# Fitting an antibody Fv to a Hymenobacter DMP19 domain protein

An asparagine at the end of a helix, just before a glycine-glycine loop, is the landmark of this site on the DNA mimic protein DMP19 C-terminal domain-containing protein from Hymenobacter. The surrounding surface mixes acidic side chains with hydrophobic patches.

Target sequence: MSRASGLKAPTLPTISATVLNQANTDDWEYLLVFIDAYTSQAEPDMLVNQLFSFPDDACTLILYSELYGQVTNGGFIQMIQNGYGKLVFDNPLAQDLERWGASQLARIIQEAGAIYHTHKSLLERKRTLAEFSALYKEFQYFDPLETRFYEVMDEQTALIRTYVEQHNAQFAHIVQ

Starting Fv: VH: EVQLLESGGGLVQPGGSLRLSCAASGFTEFIESESWVRQAPGKGLEWVSAITILGDITYYADSVKGRFTISRDNSKNTLYLQMNSLRAEDTAVYYCAKARVHRRYWGQGTLVTVSS VL: DIQMTQSPSSLSASVGDRVTITCRASQSVGGRLNWYQQKPGKAPKLLIYARDYKASGVPSRFSGSGSGTDFTLTISSLQPEDFATYYCQQDLLSISLTFGQGTKVEIK

Structure prediction before any mutation:
């Protein structure tokens, strides 16, 4: 699933400055204030289809949050087995994060994407929980990338937070 | 604020059925997973079932496979657990749980007692 | 299935004590290990995710460590509100899969 090009800029959501200030000391809490402003407006059964109607920057931020949650819980294998491979690797997430200044993360995502595309049919095959657990022993190509992800993820998330903070008018209308 | 509220627990005879519900309020749809976890009286936590948010993929603990069915109604923002062929060992408080990035959300639990 | 074994099953400690709880997985889980705190009559509360990251609002006295199959939760100076049961948990598919049997921390 890919972003449609040429769409008009969507209406930005409104965020309380008080809520944002309360999240100021935690990078993920800060980012989630913006993400929640978009996702709370989506219809529950249409959220994935509505993702690409959001502004490009919001889509990138939401996709990063999904990648982070999946990789820190079960690595790239889990992310792909849960159906997020296409969303993460077939959209310009890495390119956008590079532009935002998160270059190390962008490179990791690009390298993981190459592995994903090379082994796509194997990695996307439906599996029982036992077969899925076994895949971790049998498919280790992501292990060096996951090690690198854990080494840089705090710093890279802070760079992403800095971009959003410095460009917050592109993500939301912040009101007192 | 996200809140989860389980309901549908109660007393049921062995072999009976119950459907548990987990209603979410303040819900944000990009939740990485939704699951049921149970805790027998005086015992530890036991995972029961999970459903992925993007896909139609469901997972079950061996102890409940074939008897329990997890499902979701997105129009009602509600997670379900259909429990059939209930056994005494299914007696527990049942929690629904949702994961989002580093956040973990839990309901208050609903008690299921399976007794003759 | 991956088995998670906690040690000890229970311990008694005084306010101010350093408490260490260990968790062993039957096979490597990498860094995919969480720690939960549960007080009687309450739902579990996430303390530590991804081996050593503190959840939001968790006091600095809590820390996680470990690798592969052996993981540790440390409470550097036990406080009255820390008397609870603690669970380690292997987190695959972003779901709460396999839990340890729990460690009850009681007042001495």
């Amino acid at each position: 699933m890919s972003r449609a090009s040429g769409l008009k800029a969507p209406t930005l959501p409104t965020i309380s400055a008080t809520v944002l200030n309360q999240a100021n000391t935690d990078d993920w809490e800060y980012l989630l204030v913006f993400i929640d402003a978009y996702t709370s407006q989506a219809e529950p059964d249409m959220l994935v289809n509505q993702l690409f109607s959001f502004p490009d920057d919001a889509c990138t931020l939401i996709l990063y949050s999904e990648l982070y949650g999946q990789v820190t819980n079960g690595g790239f294998i889990q992310m792909i087995q849960n159906g997020y491979g296409k969303l993460v690797f077939d959209n310009p997430l890495a390119q956008d994060l590079e532009r935002w200044g998160a270059s190390q993360l962008a490179r990791i995502i690009q390298e993981a994407g190459a592995i994903y595309h090379t082994h796509k049919s194997l990695l996307e095959r439906k599996r029982t929980l036992a077969e899925f657990s076994a895949l971790y022993k049998e498919f280790q190509y992501f292990d060096p990338l996951e090690t690198r992800f854990y080494e840089v993820m705090d710093e890279q998330t802070a760079l992403i937070r800095t971009y959003v903070e410095q460009h917050n008018a592109q993500f939301a209308h912040i009101v007192q | 604020e996200v809140q989860l509220l389980e309901s549908g627990g109660g007393l049921v005879q062995p072999g009976g059925s119950l459907r548990l519900s987990c209603a979410a309020s303040g819900f944000t749809e990009f939740i990485e997973s939704e699951s049921w976890v149970r805790q027998a009286p005086g015992k530890g936590l036991e995972w029961v079932s999970a459903i992925t948010i993007l896909g139609d993929i469901t997972y079950y603990a061996d102890s409940v496979k074939g008897r329990f069915t997890i499902s979701r109604d997105n129009s009602k923002n509600t997670l379900y657990l259909q429990m059939n062929s209930l056994r005494a060992e299914d007696t527990a408080v049942y929690y629904c749980a949702k994961a989002r990035v580093h956040r973990r959300y839990w309901g208050q639990g609903t008690l299921v007692t399976v007794s003759s | 299935d991956i088995q998670m074994t906690q040690s000890p099953s229970s311990l008694s400690a005084s306010v101010g004590d350093r408490v260490t709880i260990t968790c062993r997985a039957s096979q490597s889980v990498g860094g995919r290990l969480n720690w939960y705190q549960q007080k009687p009559g309450k739902a579990p509360k996430l303390l530590i995710y991804a081996r050593d990251y503190k959840a939001s609002g968790v006091p600095s006295r809590f820390s996680g460590s470990g690798s592969g199959t052996d993981f540790t939760l440390t409470i550097s100076s036990l406080q009255p509100e820390d008397f609870a049961t603690y669970y380690c948990q292997q987190d695959l598919l972003s779901i709460s899969l396999t839990f340890g049997q729990g460690t009850k921390v009681e007042i001495k």

Numbering is sequential along each chain and follows no antibody scheme. The landmark is target Asn73, which initially meets CDR-L1 and CDR-L3, while the arginines of CDR-H3 pair with target Glu29 and Asp36. Nothing here is measured: every structure and outcome is computed. Each variant is built on and compared with the best design so far, called the reference.

## 1. Heavy Leu54Asn

Heavy Leu54Asn is predicted to weaken binding greatly. In the reference, this CDR-H2 leucine rests against target Val48 and Tyr84. Asparagine is similar in size but polar, so it probably suits that greasy patch poorly. The variant cannot be placed reliably, leaving its new contacts unknown.

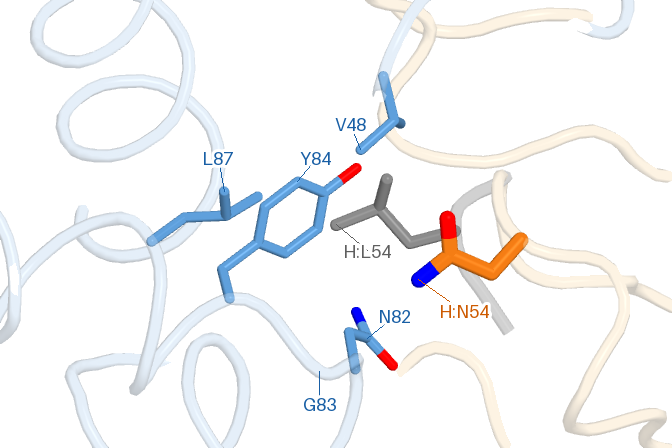
Heavy Leu54Asn laid onto the reference pose near target Val48 and Tyr84, with the old side chain gray, the new one orange and target residues blue. Throughout, dashed lines are the polar contacts of just the one model drawn; only those that persist from model to model count as bonds in the text.

## 2. Light Arg32Glu + Leu92His

Light Arg32Glu + Leu92His is a poorer predicted binder. The CDR-L1 arginine lies against target Asn73 and Gly74, and the CDR-L3 leucine against target Tyr136. Bringing a carboxylate to an acidic target could hurt, as could making a hydrophobic contact more polar. The paired replacements and an uncertain pose leave the cause open.

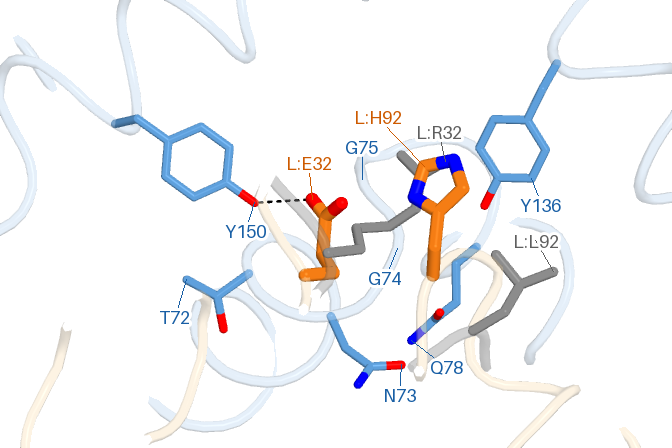
Light Arg32Glu + Leu92His with target Asn73, Gly74, Tyr136 and Tyr150.

## 3. Heavy Phe30Trp + light Leu93Trp

With heavy Phe30Trp + light Leu93Trp, predicted binding is weaker. Heavy Phe30 in CDR-H1 contacts target Leu47, Leu51 and Glu66. Light Leu93 touches target Phe132 and hydrogen bonds through its backbone to Gln78. The indoles may be too bulky, although there is no dependable pose to show a clash.

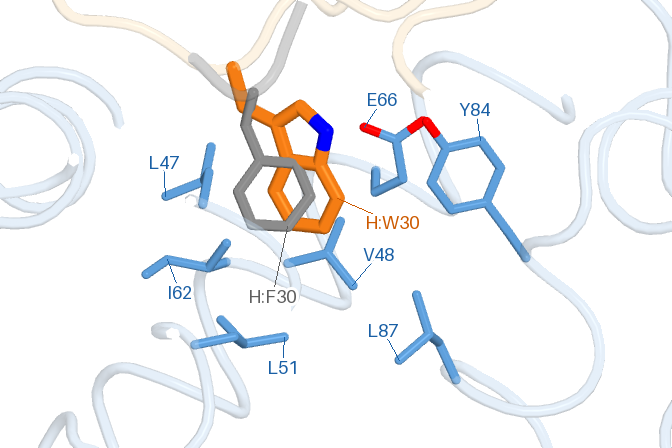
Heavy Phe30Trp among target Leu47, Leu51 and Glu66.

## 4. Heavy Leu54Gly

Heavy Leu54Gly is disfavored by the calculation. Glycine removes the side chain that covers target Val48 and Tyr84, and the resulting pose is uncertain. Since both a polar replacement and a truncation lose ground, the patch seems to need nonpolar bulk.

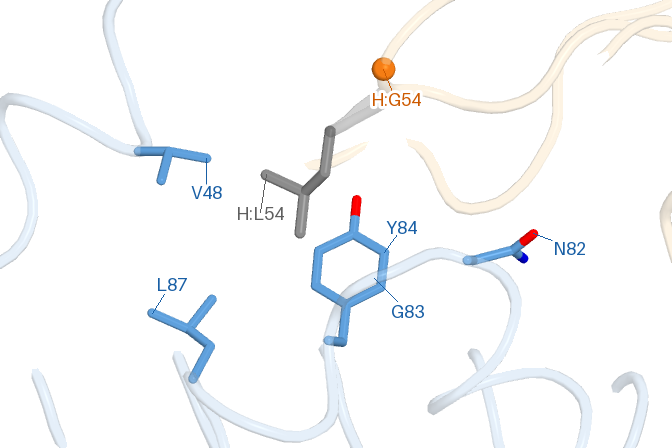
Heavy Leu54Gly beside target Val48, Gly83 and Tyr84.

## 5. Heavy His102Tyr + light Ser56Glu

Heavy His102Tyr + light Ser56Glu makes the modelled interaction weaker. The CDR-H3 histidine leans on target Trp28 and hydrogen bonds to target Glu29, which the CDR-L2 serine only grazes. Glutamate could repel that acid, and tyrosine might not reproduce the hydrogen bond. Without a trustworthy pose, both ideas remain conjecture.

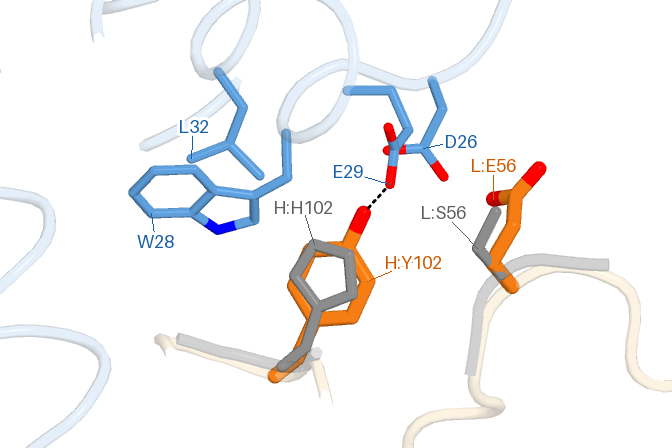
Heavy His102Tyr + light Ser56Glu near target Asp26, Trp28 and Glu29.

## 6. Light Tyr53His + Ser94Gly

Light Tyr53His + Ser94Gly is predicted to strengthen binding greatly and becomes the reference. In CDR-L2, histidine keeps tyrosine's contacts with target Met153 and Asp154, including the hydrogen bond to the latter. In CDR-L3, glycine gives up serine's side-chain bond to target Gln78, but its backbone now bonds to Asn73 as well as Gln78.

Glycine may let the loop settle closer, though this pair cannot assign the credit. Elsewhere, light Tyr49 gains contact with target Tyr68, while heavy His102 loses its bond to target Glu29.

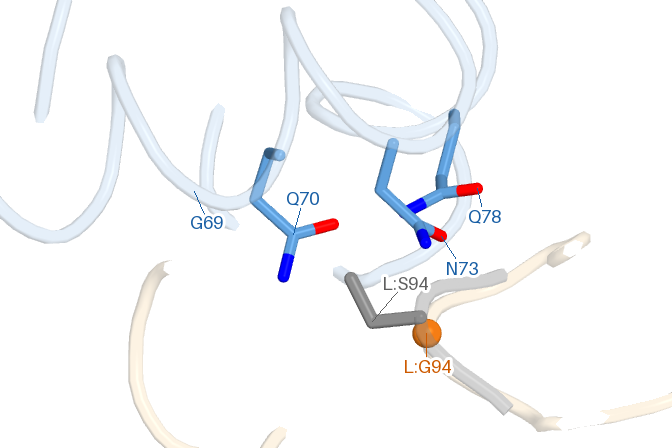
Light Ser94Gly with target Asn73 and Gln78.

## 7. Heavy Glu32Asn + light Tyr49Ala

For heavy Glu32Asn + light Tyr49Ala, predicted binding is weaker. Asparagine removes a CDR-H1 negative charge close to target Glu66 but makes only glancing contact. Alanine gives up the framework tyrosine's packing and hydrogen bond with target Tyr68. That loss plausibly outweighs any relief of repulsion.

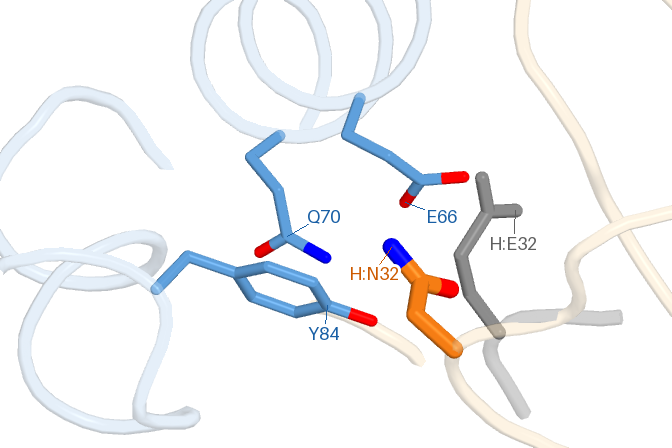
Heavy Glu32Asn near target Glu66, Gln70 and Tyr84.

## 8. Heavy Glu32Arg + light Gly94Gln

Heavy Glu32Arg + light Gly94Gln leaves predicted binding about the same, so the reference stays. Arginine might be expected to pair with target Glu66, yet it finds no steady partner. Glutamine keeps the backbone bond to target Asn73, loses the one to Gln78, and adds bonds to Gln70 and the Gly69 backbone. Light position 94 apparently has room for a polar side chain, although the replacements could be offsetting each other.

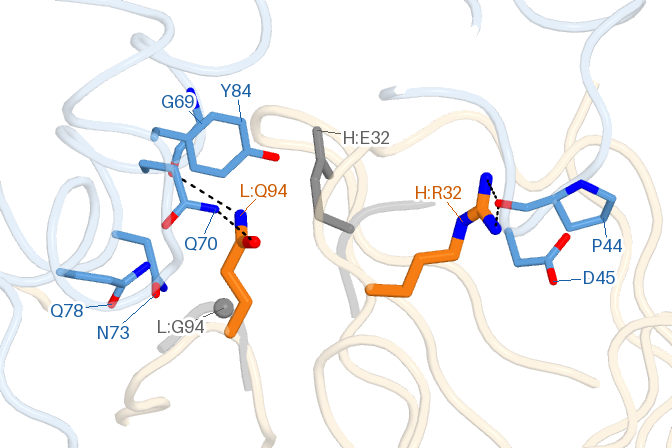
Light Gly94Gln + heavy Glu32Arg with target Gly69, Gln70, Asn73 and Gln78.

## 9. Heavy Tyr59Leu + light Leu93Lys

Heavy Tyr59Leu + light Leu93Lys is a much poorer predicted binder. The new CDR-H2 leucine retains contact with target Leu129 and adds Phe132. Lysine leaves target Gln78, Gln81 and Phe132 for Tyr136 and salt bridges with Asp143 and Glu146.

Those contacts look attractive, but the pose shifts and light Arg32 comes away from target Asn73. The salt bridges may come at the expense of the wider fit.

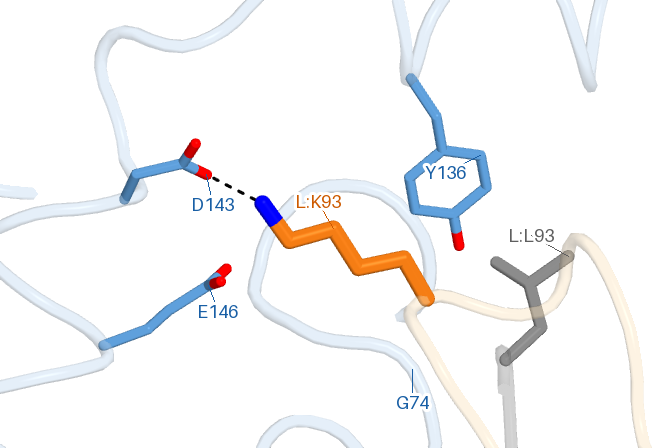
Light Leu93Lys near target Tyr136, Asp143 and Glu146, with the old binder laid onto the new pose.

## 10. Heavy Phe30Ser + light Leu93Asn

Heavy Phe30Ser + light Leu93Asn is favored by the calculation, and both replacements are carried forward. Serine gives up the ring's contacts with target Thr39, Pro44 and Leu47 and only brushes Glu66. Its neighbor, heavy Ile31, now meets target Glu66 and Tyr84, with a backbone hydrogen bond to the tyrosine.

Light Asn93 stays against target Phe132, while its backbone bond moves from Gln78 to Asn82. Removing the ring may let CDR-H1 seat better, but neither replacement is tested alone.

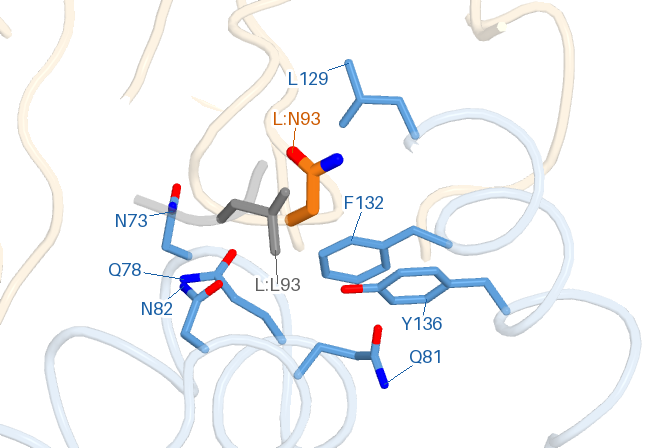
Light Leu93Asn among target Gln78, Asn82 and Phe132.

## 11. Heavy Glu29Phe + light Arg32Leu

With heavy Glu29Phe + light Arg32Leu, the modelled interaction is essentially unchanged, and neither is kept. Heavy position 29 trades target Pro44 for Ala42. Light Leu32 loses arginine's salt bridge to target Glu146, but still touches Tyr150 and bonds backbone to backbone with Thr72. A salt bridge gained between heavy Arg103 and target Asp36 may help compensate.

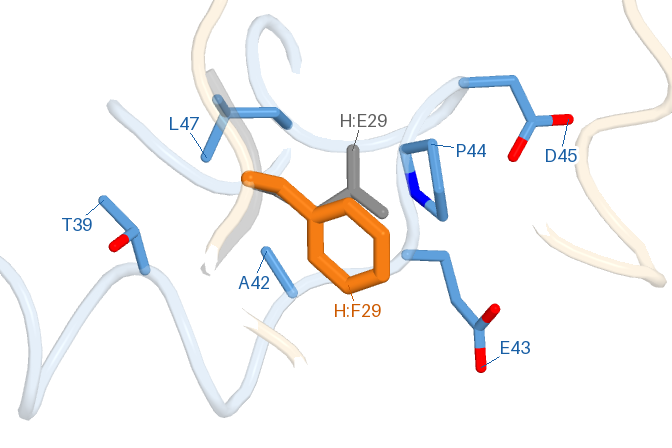
Heavy Glu29Phe beside target Ala42, Pro44 and Asp45.

## 12. Heavy Ile31Thr + light His53Phe

Heavy Ile31Thr + light His53Phe is predicted to weaken binding. Threonine keeps target Glu66 and makes a backbone bond to Gln70, but loses isoleucine's reach to Leu47, Val48 and Tyr84. Phenylalanine lies against target Tyr150 and Met153 yet cannot supply histidine's hydrogen bond to Asp154. Either loss could explain the result.

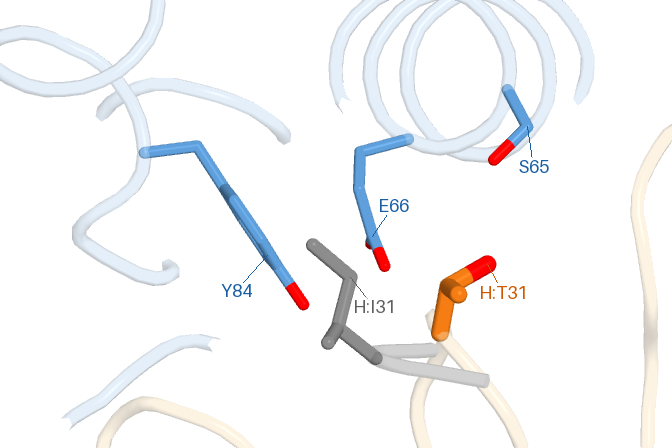
Heavy Ile31Thr near target Ser65, Glu66 and Tyr84, with the old binder laid onto the new pose.

## 13. Heavy Tyr59Asp + light Ala50His

Heavy Tyr59Asp + light Ala50His is strongly disfavored by the calculation. Aspartate still touches target Leu129, but placing a charge against leucine is probably costly. In CDR-L2, alanine only skims target Thr72 and Met153, whereas the larger histidine meets Tyr150. Heavy Trp47 also loses target Leu129, and heavy Ile31 loses its bond to target Tyr84, suggesting a wider disturbance.

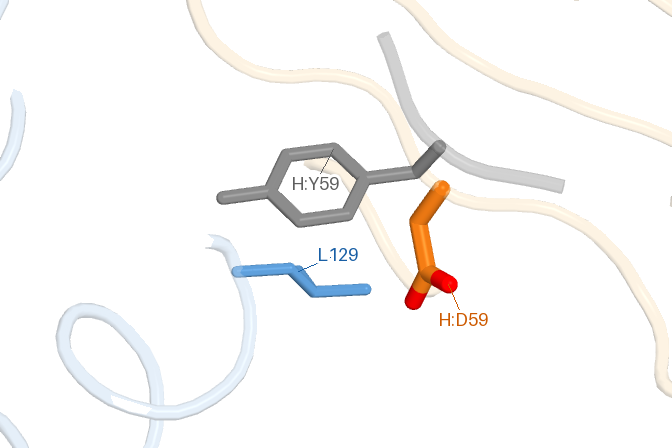
Heavy Tyr59Asp at target Leu129, with the old binder laid onto the new pose.

## 14. Light His53Tyr

Light His53Tyr, a return to the starting residue, makes predicted binding much weaker. Tyrosine contacts target Met153 and Asp154, but hydrogen bonds to the Tyr150 backbone in place of Asp154. Nearby, light Tyr49 loses its packing against target Tyr68 and Thr72, and light Ser56 loses its bond to target Asp26.

This single replacement shows that histidine matters in the current background. Its compact polar ring may let neighboring residues approach, which would also fit the phenylalanine result in variant 12.

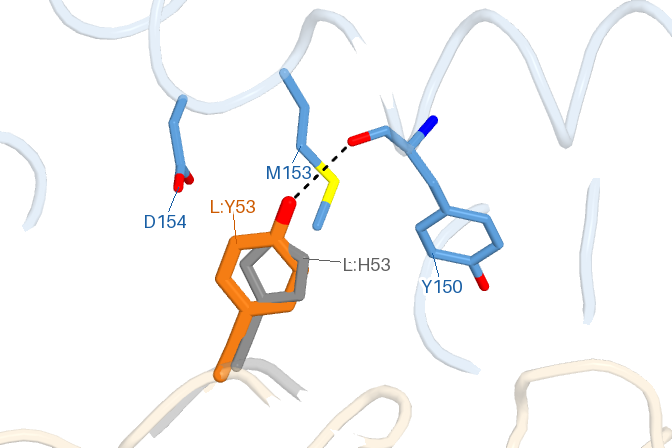
Light His53Tyr with target Tyr150, Met153 and Asp154.

## 15. Light Arg32Lys + Tyr49Phe

With light Arg32Lys + Tyr49Phe, the modelled interaction gets weaker. Lysine preserves the salt bridge to target Glu146 and contact with Gly74, but not arginine's spread across Asn73, Tyr136 and Tyr150. Phenylalanine lacks the hydroxyl that bonds to target Tyr68 and meets Met153 instead. Keeping the charge and the ring seems insufficient, though their shares cannot be separated.

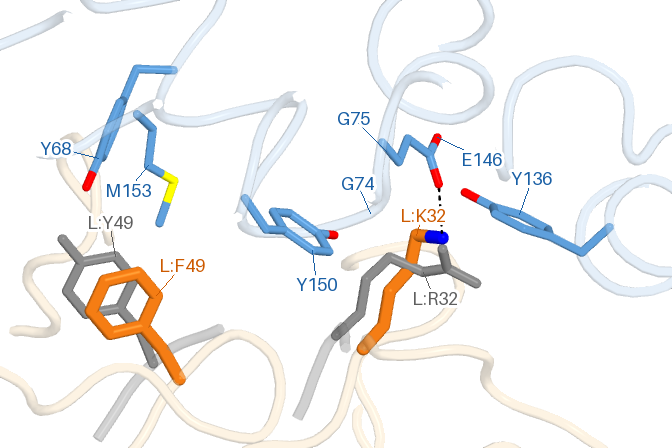
Light Arg32Lys + Tyr49Phe near target Tyr68, Glu146, Tyr150 and Met153.

## 16. Light Leu92Trp

Light Leu92Trp is a poorer predicted binder. Leucine touches target Ser133 and Tyr136 and makes a backbone hydrogen bond to the latter, while tryptophan retains only the Tyr136 packing. Across the interface, heavy Leu54 loses target Gly83 and Tyr84. The larger ring may nudge the Fv out of its fit, despite new polar contacts from CDR-H3.

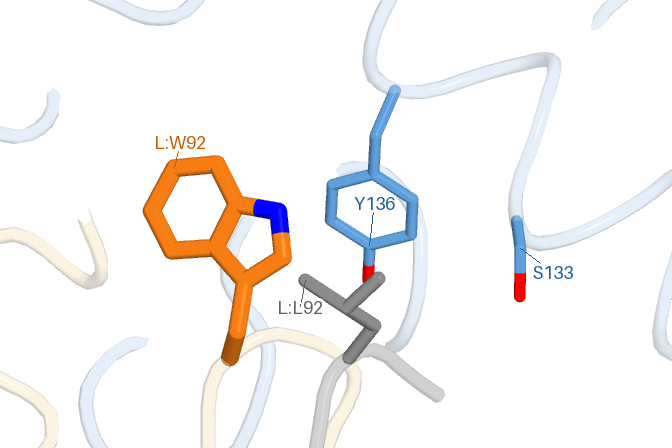
Light Leu92Trp beside target Ser133 and Tyr136.

## 17. Light Asp91Ser

Light Asp91Ser is predicted to strengthen binding and becomes the reference. The CDR-L3 aspartate merely rests against target Asn73, whereas serine hydrogen bonds to its backbone. Light Gly94 also regains a backbone bond to that asparagine, and heavy framework Arg72 forms a salt bridge with target Asp45. A small neutral hydroxyl is probably easier to bury here than a carboxylate.

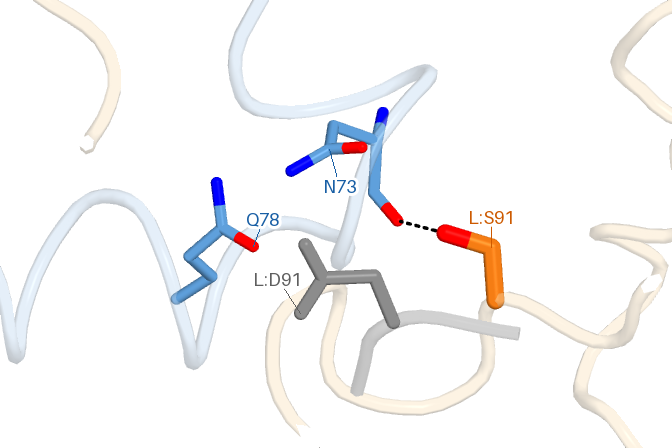
Light Asp91Ser with target Asn73 and Gln78.

## The resulting design and what the target wants

Variant 17 is the best design overall, with a confidently modelled interface and much stronger predicted binding than the start. It carries heavy Phe30Ser and light Tyr53His + Asp91Ser + Leu93Asn + Ser94Gly.

Final Fv: VH: EVQLLESGGGLVQPGGSLRLSCAASGFTESIESESWVRQAPGKGLEWVSAITILGDITYYADSVKGRFTISRDNSKNTLYLQMNSLRAEDTAVYYCAKARVHRRYWGQGTLVTVSS VL: DIQMTQSPSSLSASVGDRVTITCRASQSVGGRLNWYQQKPGKAPKLLIYARDHKASGVPSRFSGSGSGTDFTLTISSLQPEDFATYYCQQSLNGISLTFGQGTKVEIK

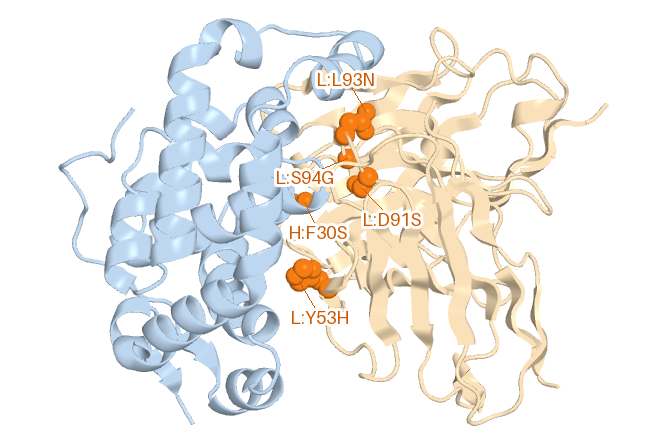
The final complex, with the target pale blue, the binder pale orange and side chains that differ from the start as orange spheres.

Around target Asn73, the predictions favor neutral hydrogen bonding: serine at light 91 and a backbone bond from light 94, where glycine serves and glutamine may be tolerated. Near target Tyr150 and Met153, they clearly prefer histidine to tyrosine at light 53.

The hydrophobic patches favor leucine at heavy 54, against target Val48 and Tyr84, and at light 92, against target Tyr136. Paired replacements give less direct support to a small heavy Ser30 beside nonpolar Ile31, aromatic heavy Tyr59, polar light Asn93 and hydrogen-bonding light Tyr49. Arginines supply the modelled salt bridges: light 32 to target Glu146, and heavy 72, 100 and 103 to target Asp45, Asp36 and Glu29, respectively.

The predictions argue against stripping nonpolar cover from heavy 54, enlarging light 53 or 92, and placing an acid at light 91 or, less certainly, heavy 59. They also give little reason to pursue extra salt bridges on this acidic surface if the pose must shift to make them.